# Mutating a minibinder against a YARHG domain-containing protein

The target is a YARHG domain-containing protein from Bacillota, or possibly one domain of it.

Target sequence: MTIEYVLPNSSNEEISESDLENLSEWEVRIARNEIMARHGRKFNDESLQEYFDNCSWYSGTVDPEEFDKDYENNLNELEKKNIVTIKNYEKEKGYN

Starting binder: NEKEKMIEDLKEIKKVLEKMLQQIMADMKANGEDDPPAREIIKILFKMMPVLRLAIRELSAQQ

Here is the predicted structure of the unmutated complex.
Amino acid sequence: MTIEYVLPNSSNEEISESDLENLSEWEVRIARNEIMARHGRKFNDESLQEYFDNCSWYSGTVDPEEFDKDYENNLNELEKKNIVTIKNYEKEKGYN
Amino acid sequence: NEKEKMIEDLKEIKKVLEKMLQQIMADMKANGEDDPPAREIIKILFKMMPVLRLAIRELSAQQ
């Protein structure tokens, strides 16, 4: 597991609020999006795309629209749950 | 408390480095030209950010 991940275990372990509380707003956003980036999702947001392009583990292979059409099958159940957990945290903190 | 202050200092340092990283990446893209010194700084920051995240997490978990 590469040290570059914000949340290295977000594809195979349940994420909790304690995993997020010491992260900045930007790091929380990266943590949510890196779940999809592990599967090669590209991003329309240039700052996200630039960030992941600098990650040694990342290879952008799937257009975001194509990925999102098959969202339910592109991610496992834990990954989907963790994305919701992080989204709820962002909403509660007023980040989005 | 000394531990709480250390955690806050580490978070502040991390935030400053985060802003530097975002600014350097944006500047390189806006100028459209590769900048080897800037790329080396990006690599260093990518190594530093995870270390800071780990240190903050470990200190916070101890109390």

However plausible they look, all structures and binding effects here are computed predictions, not measurements.

## Step 1: R39M/F46S

Predicted affinity decreases with R39M/F46S, both in the binder's second helix. The ring of F46 rests against target Y51, N54 and C55, whereas the small serine touches only target I3. Position 39 has no stable contact before or after. Lost aromatic packing is therefore the likelier cause, although the mutations are not tested separately. The starting binder remains the parent sequence.

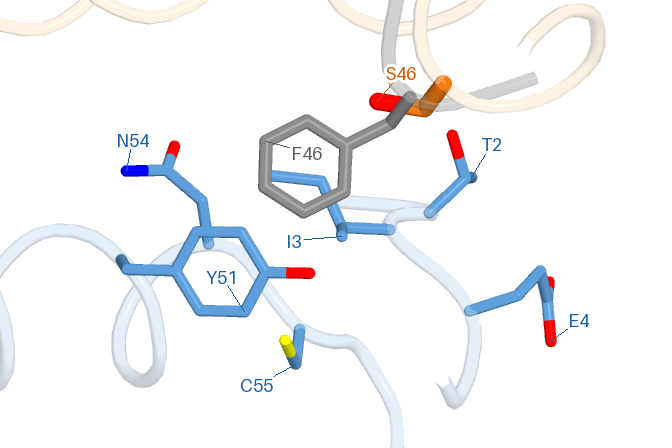
F46S near target I3, Y51, N54 and C55, with the old side chain gray, the new one orange and target residues blue. Throughout, dashed lines are the polar contacts of just the one model drawn; the discussion ignores those that don't recur across predictions.

## Step 2: R39T

R39T leaves the modelled interface essentially unchanged. Neither arginine nor threonine engages the target consistently in this pose, so removing the long, charged side chain presumably costs little. The mutation is not kept.

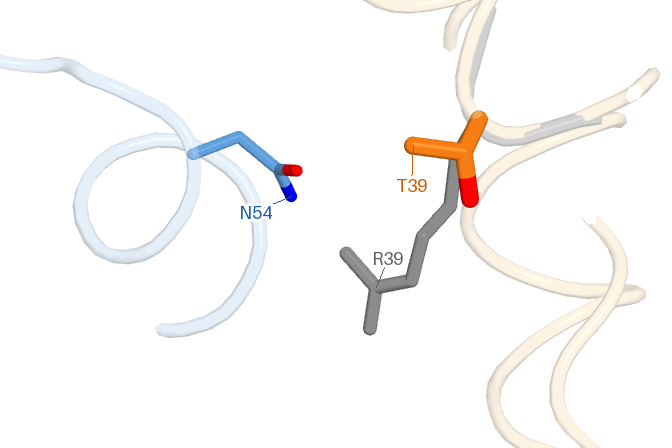
R39T, shown with target N54.

## Step 3: R39G/S60N

With R39G/S60N, predicted affinity holds steady. Binder position 39 still has no regular partner. At the end of helix 2, asparagine takes over the hydrogen bond from S60 to target N22, one neutral polar group standing in for another. The parent sequence stays as it is.

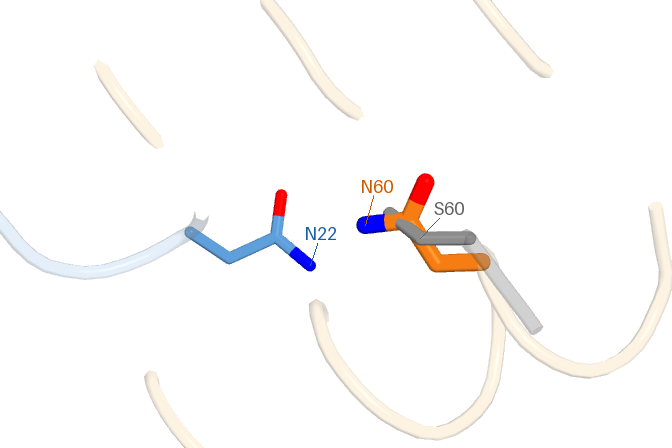
S60N beside target N22.

## Step 4: P50N

The modelled interface improves with P50N, in the middle of helix 2. Proline simply leans on target I3. Asparagine keeps that contact, extends it to target E4 and hydrogen-bonds to the backbone of target T2 and E4. An amide suits the exposed backbone of a loop, which probably explains the gain; removing a proline may also relax the helix.

Elsewhere, binder R39 gains a salt bridge to target E50 and binder K14 a hydrogen bond to the backbone of target N22, while some packing on target W26, Y51 and C55 is lost. This variant becomes the parent sequence.

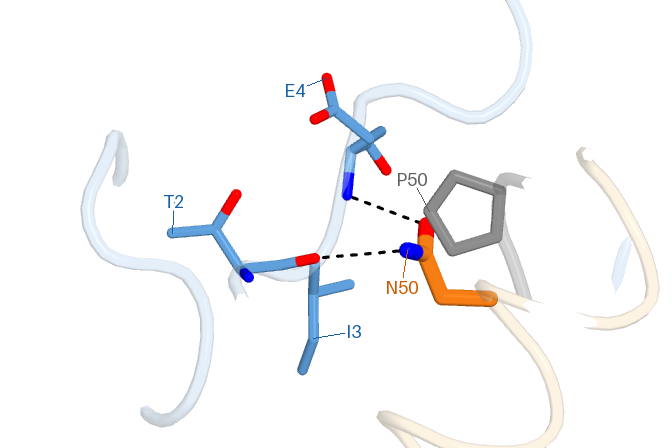
P50N alongside target T2, I3 and E4.

## Step 5: R39W

R39W makes no appreciable difference to predicted affinity. The newly formed salt bridge to target E50 disappears, and tryptophan instead lies against E46, S47 and E50 on a target helix. Its broad ring may compensate for the lost charge pair. The parent sequence retains R39.

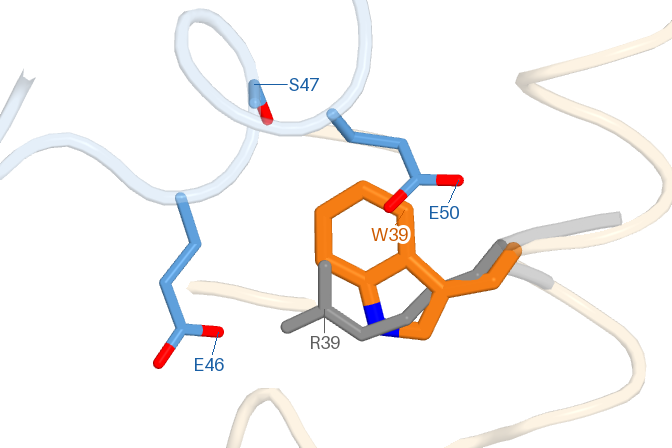
R39W with target E46, S47 and E50, the old binder overlaid on the new pose.

## Step 6: R57K

After R57K, the modelled interface is about as good as before. Lysine does not reproduce the arginine's hydrogen bond to the backbone of target V6. One helical turn away, binder R53 trades its salt bridge with target E27 for a hydrogen bond to the backbone of target Y5, which may soften the loss. R57 stays.

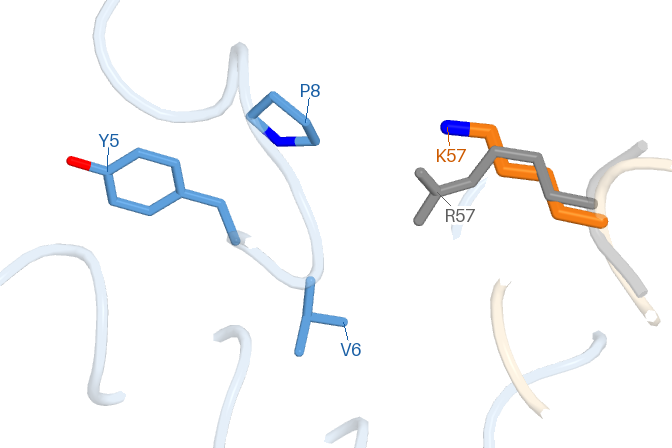
R57K near target Y5, V6 and P8.

## Step 7: E18Q

Predicted affinity decreases sharply with E18Q, in helix 1. The glutamate hydrogen-bonds to target S24 and sits against target W26, close to the like charge of target E27. Glutamine keeps the favorable contacts, removes the apparent repulsion and adds a hydrogen bond to the W26 backbone. The contacts therefore do not explain the result, and the mutation is discarded.

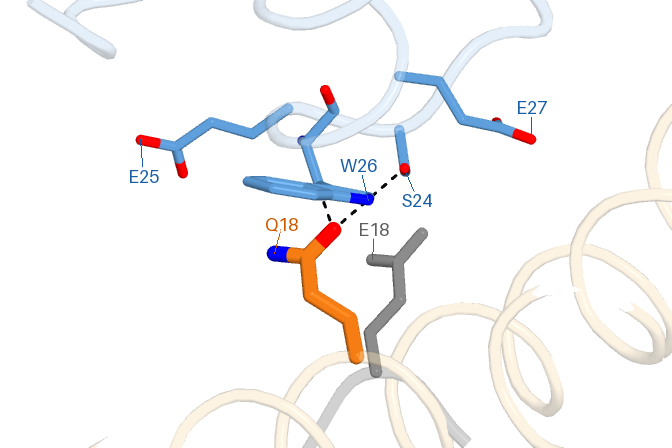
E18Q with target S24, E25, W26 and E27.

## Step 8: K14H

K14H, also in helix 1, makes the modelled interface deteriorate. Lysine forms a salt bridge with target E27 and a hydrogen bond to the backbone of target N22. Histidine, shorter and mostly uncharged, offers only a hydrogen bond to E27, and the binder shifts on the target. Reach and positive charge both seem useful here, and K14 remains.

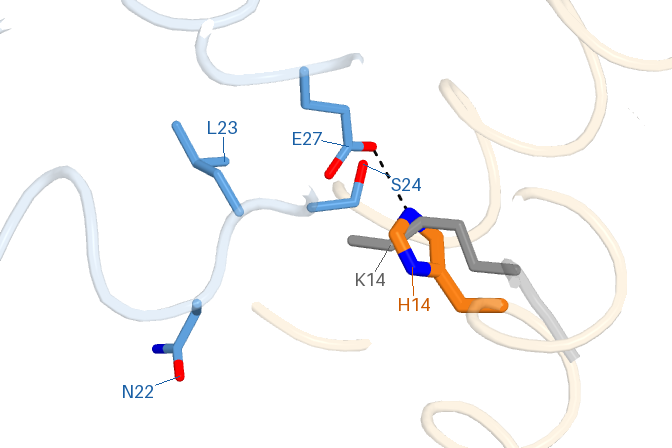
K14H facing target N22, L23, S24 and E27.

## Step 9: I56V

I56V has little effect on predicted affinity. Both branched side chains, late in helix 2, touch target N22, so isoleucine's extra carbon appears dispensable. The parent sequence is unchanged.

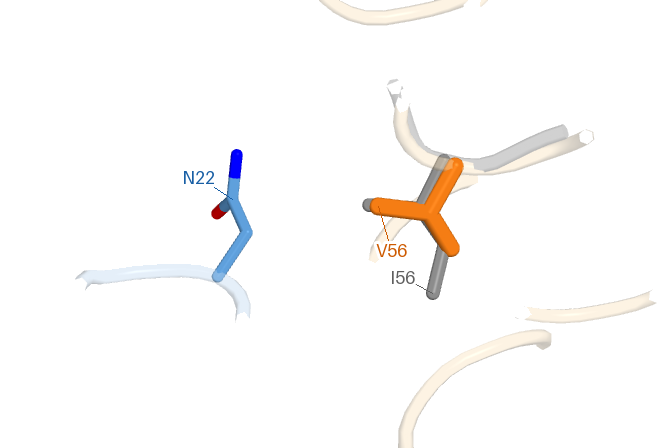
I56V next to target N22.

## Step 10: L54F

With L54F, in helix 2, the modelled interface deteriorates. Leucine nestles against target E4, but phenylalanine finds no lasting contact, and neighboring binder R53 loses its hydrogen bond to the E4 backbone. The rigid ring may fit poorly beside this loop. L54 is retained.

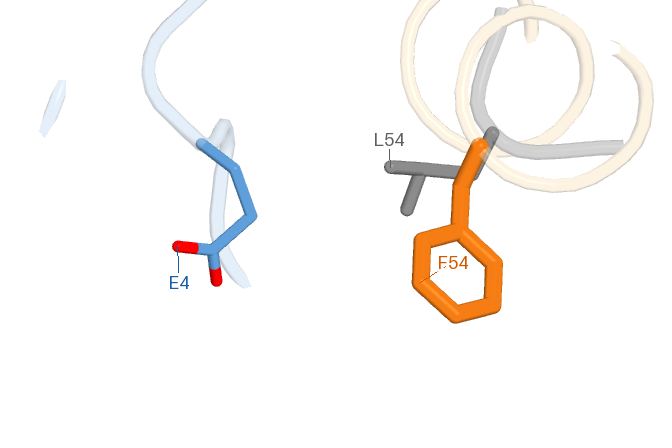
L54F beside target E4.

## Step 11: E18M/L54Y

Predicted affinity decreases for E18M/L54Y. Methionine still meets target W26 but loses the hydrogen bond to target S24. Tyrosine contacts target I3 instead of E4, and binder N50 loses its hydrogen bonds to the backbone of target T2 and E4. Either mutation could be responsible, and neither is carried forward.

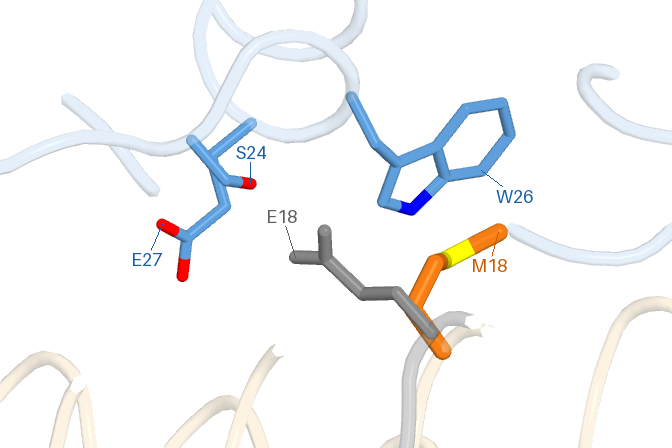
E18M near target S24, W26 and E27.

## Step 12: L21I/R39F

L21I/R39F causes the modelled interface to deteriorate markedly. In helix 1, L21 only grazes target W26, and isoleucine has no consistent partner. Phenylalanine touches target E50 but cannot form arginine's salt bridge. Since R39W loses that bridge without penalty, charge alone is an unlikely explanation. The β-branched isoleucine may suit the helix less well, but its effect is not isolated. Both mutations are dropped.

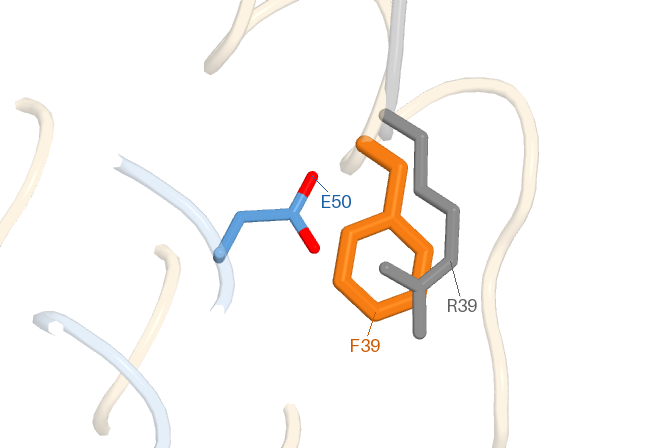
R39F with target E50.

## Step 13: E18T/R57W

A large decrease in predicted affinity follows E18T/R57W. The short threonine scarcely reaches target S24 and W26, and tryptophan gives up the arginine's hydrogen bond to the backbone of target V6. Binder N50 also loses its bonds to the target backbone. Losses on both binder helices plausibly add up, and the parent sequence stands.

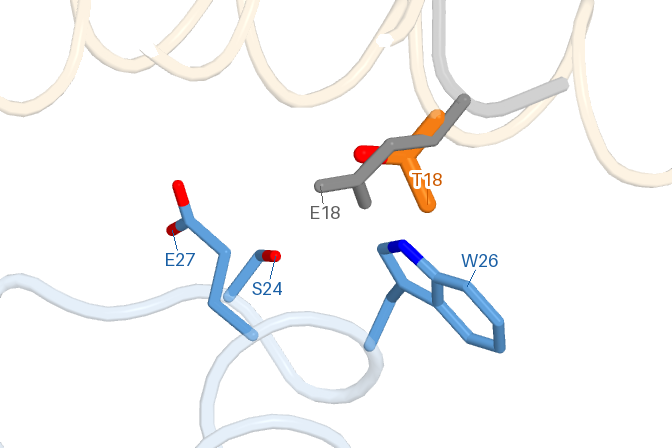
E18T, shown with target S24, W26 and E27.

## Step 14: R57W/S60R

The modelled interface deteriorates greatly with R57W/S60R. W57 again fails to replace the bond to target V6, while R60 lies against target N22 without serine's hydrogen bond. R57K loses the V6 bond harmlessly, so tryptophan's bulk or the change at position 60 may matter more. Neither mutation is kept.

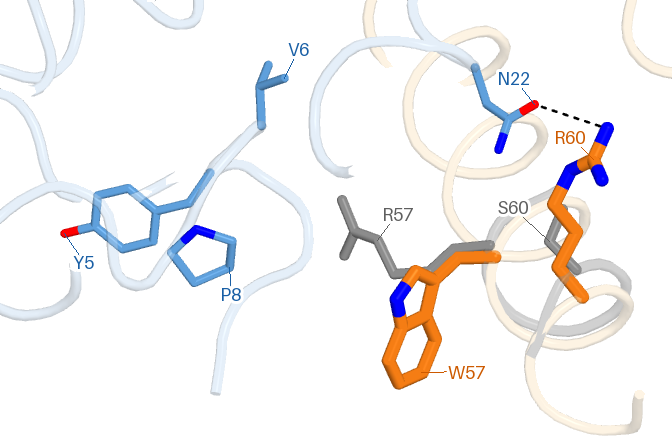
R57W/S60R with target Y5, V6, P8 and N22.

## Step 15: E18H/N50P

With E18H/N50P, predicted affinity decreases steeply. Histidine stays against target W26 but no longer hydrogen-bonds to target S24. Proline touches target I3 but has no donor for the backbone of T2 and E4. This undoes step 4, which probably accounts for part of the decline. The parent sequence keeps E18 and N50.

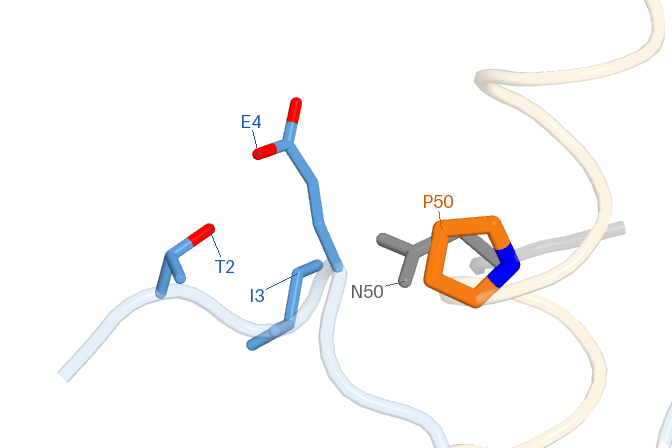
N50P alongside target T2, I3 and E4.

## Step 16: K14R/K47Q

With K14R/K47Q, predicted affinity increases substantially. Arginine preserves lysine's salt bridge to target E27 and its hydrogen bond to the backbone of target N22, and now rests against target S24. Its broad guanidinium group may span these partners more comfortably. In helix 2, Q47 touches target M1 as lysine does, but without the charge.

Binder L21 also settles against target W26 and binder M25 against target E46, while binder R53 loses its salt bridge to target E27. Neither mutation can be credited alone, and both enter the parent sequence.

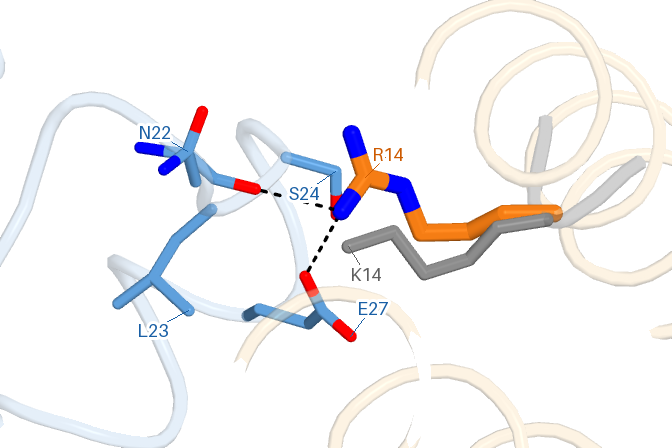
K14R facing target N22, L23, S24 and E27.

## What this target wants from a binder

The best design overall carries K14R/K47Q/P50N, with a confidently modelled interface and much higher predicted affinity than the start.

Final binder: NEKEKMIEDLKEIRKVLEKMLQQIMADMKANGEDDPPAREIIKILFQMMNVLRLAIRELSAQQ

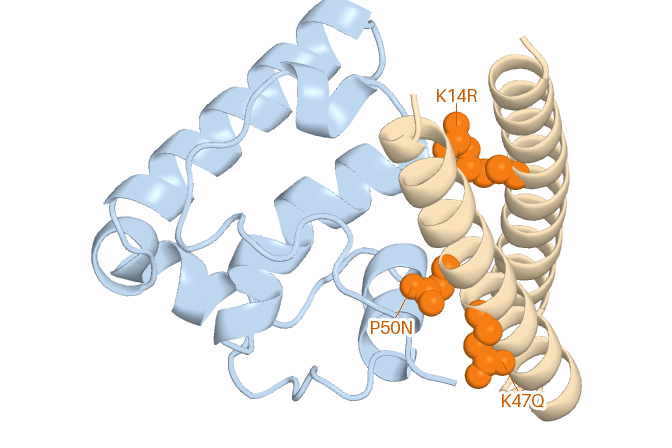
The final complex, with the target pale blue, the binder pale orange and the mutated side chains as orange spheres.

On binder helix 1, the predictions favor a long, positive side chain at position 14, reaching target E27 and the N22 backbone. They also favor glutamate at 18, against target S24 and W26. Every variant replacing it fares worse despite the nearby like charge, although only glutamine is tested alone.

On helix 2, they favor asparagine at 50 to bond with the backbone of the target's N-terminal loop, leucine at 54 against that same loop, and probably an aromatic ring at 46 against target Y51 and N54. Glutamine at 47 is supported only together with R14.

Binder position 39 accepts varied side chains, and 56, 57 and 60 tolerate conservative swaps. The predictions argue against histidine at 14, proline at 50 and aromatic rings at 54. Serine at 46, tryptophan at 57, arginine at 60 and L21I/R39F are also suspect, though that evidence comes only from paired mutations.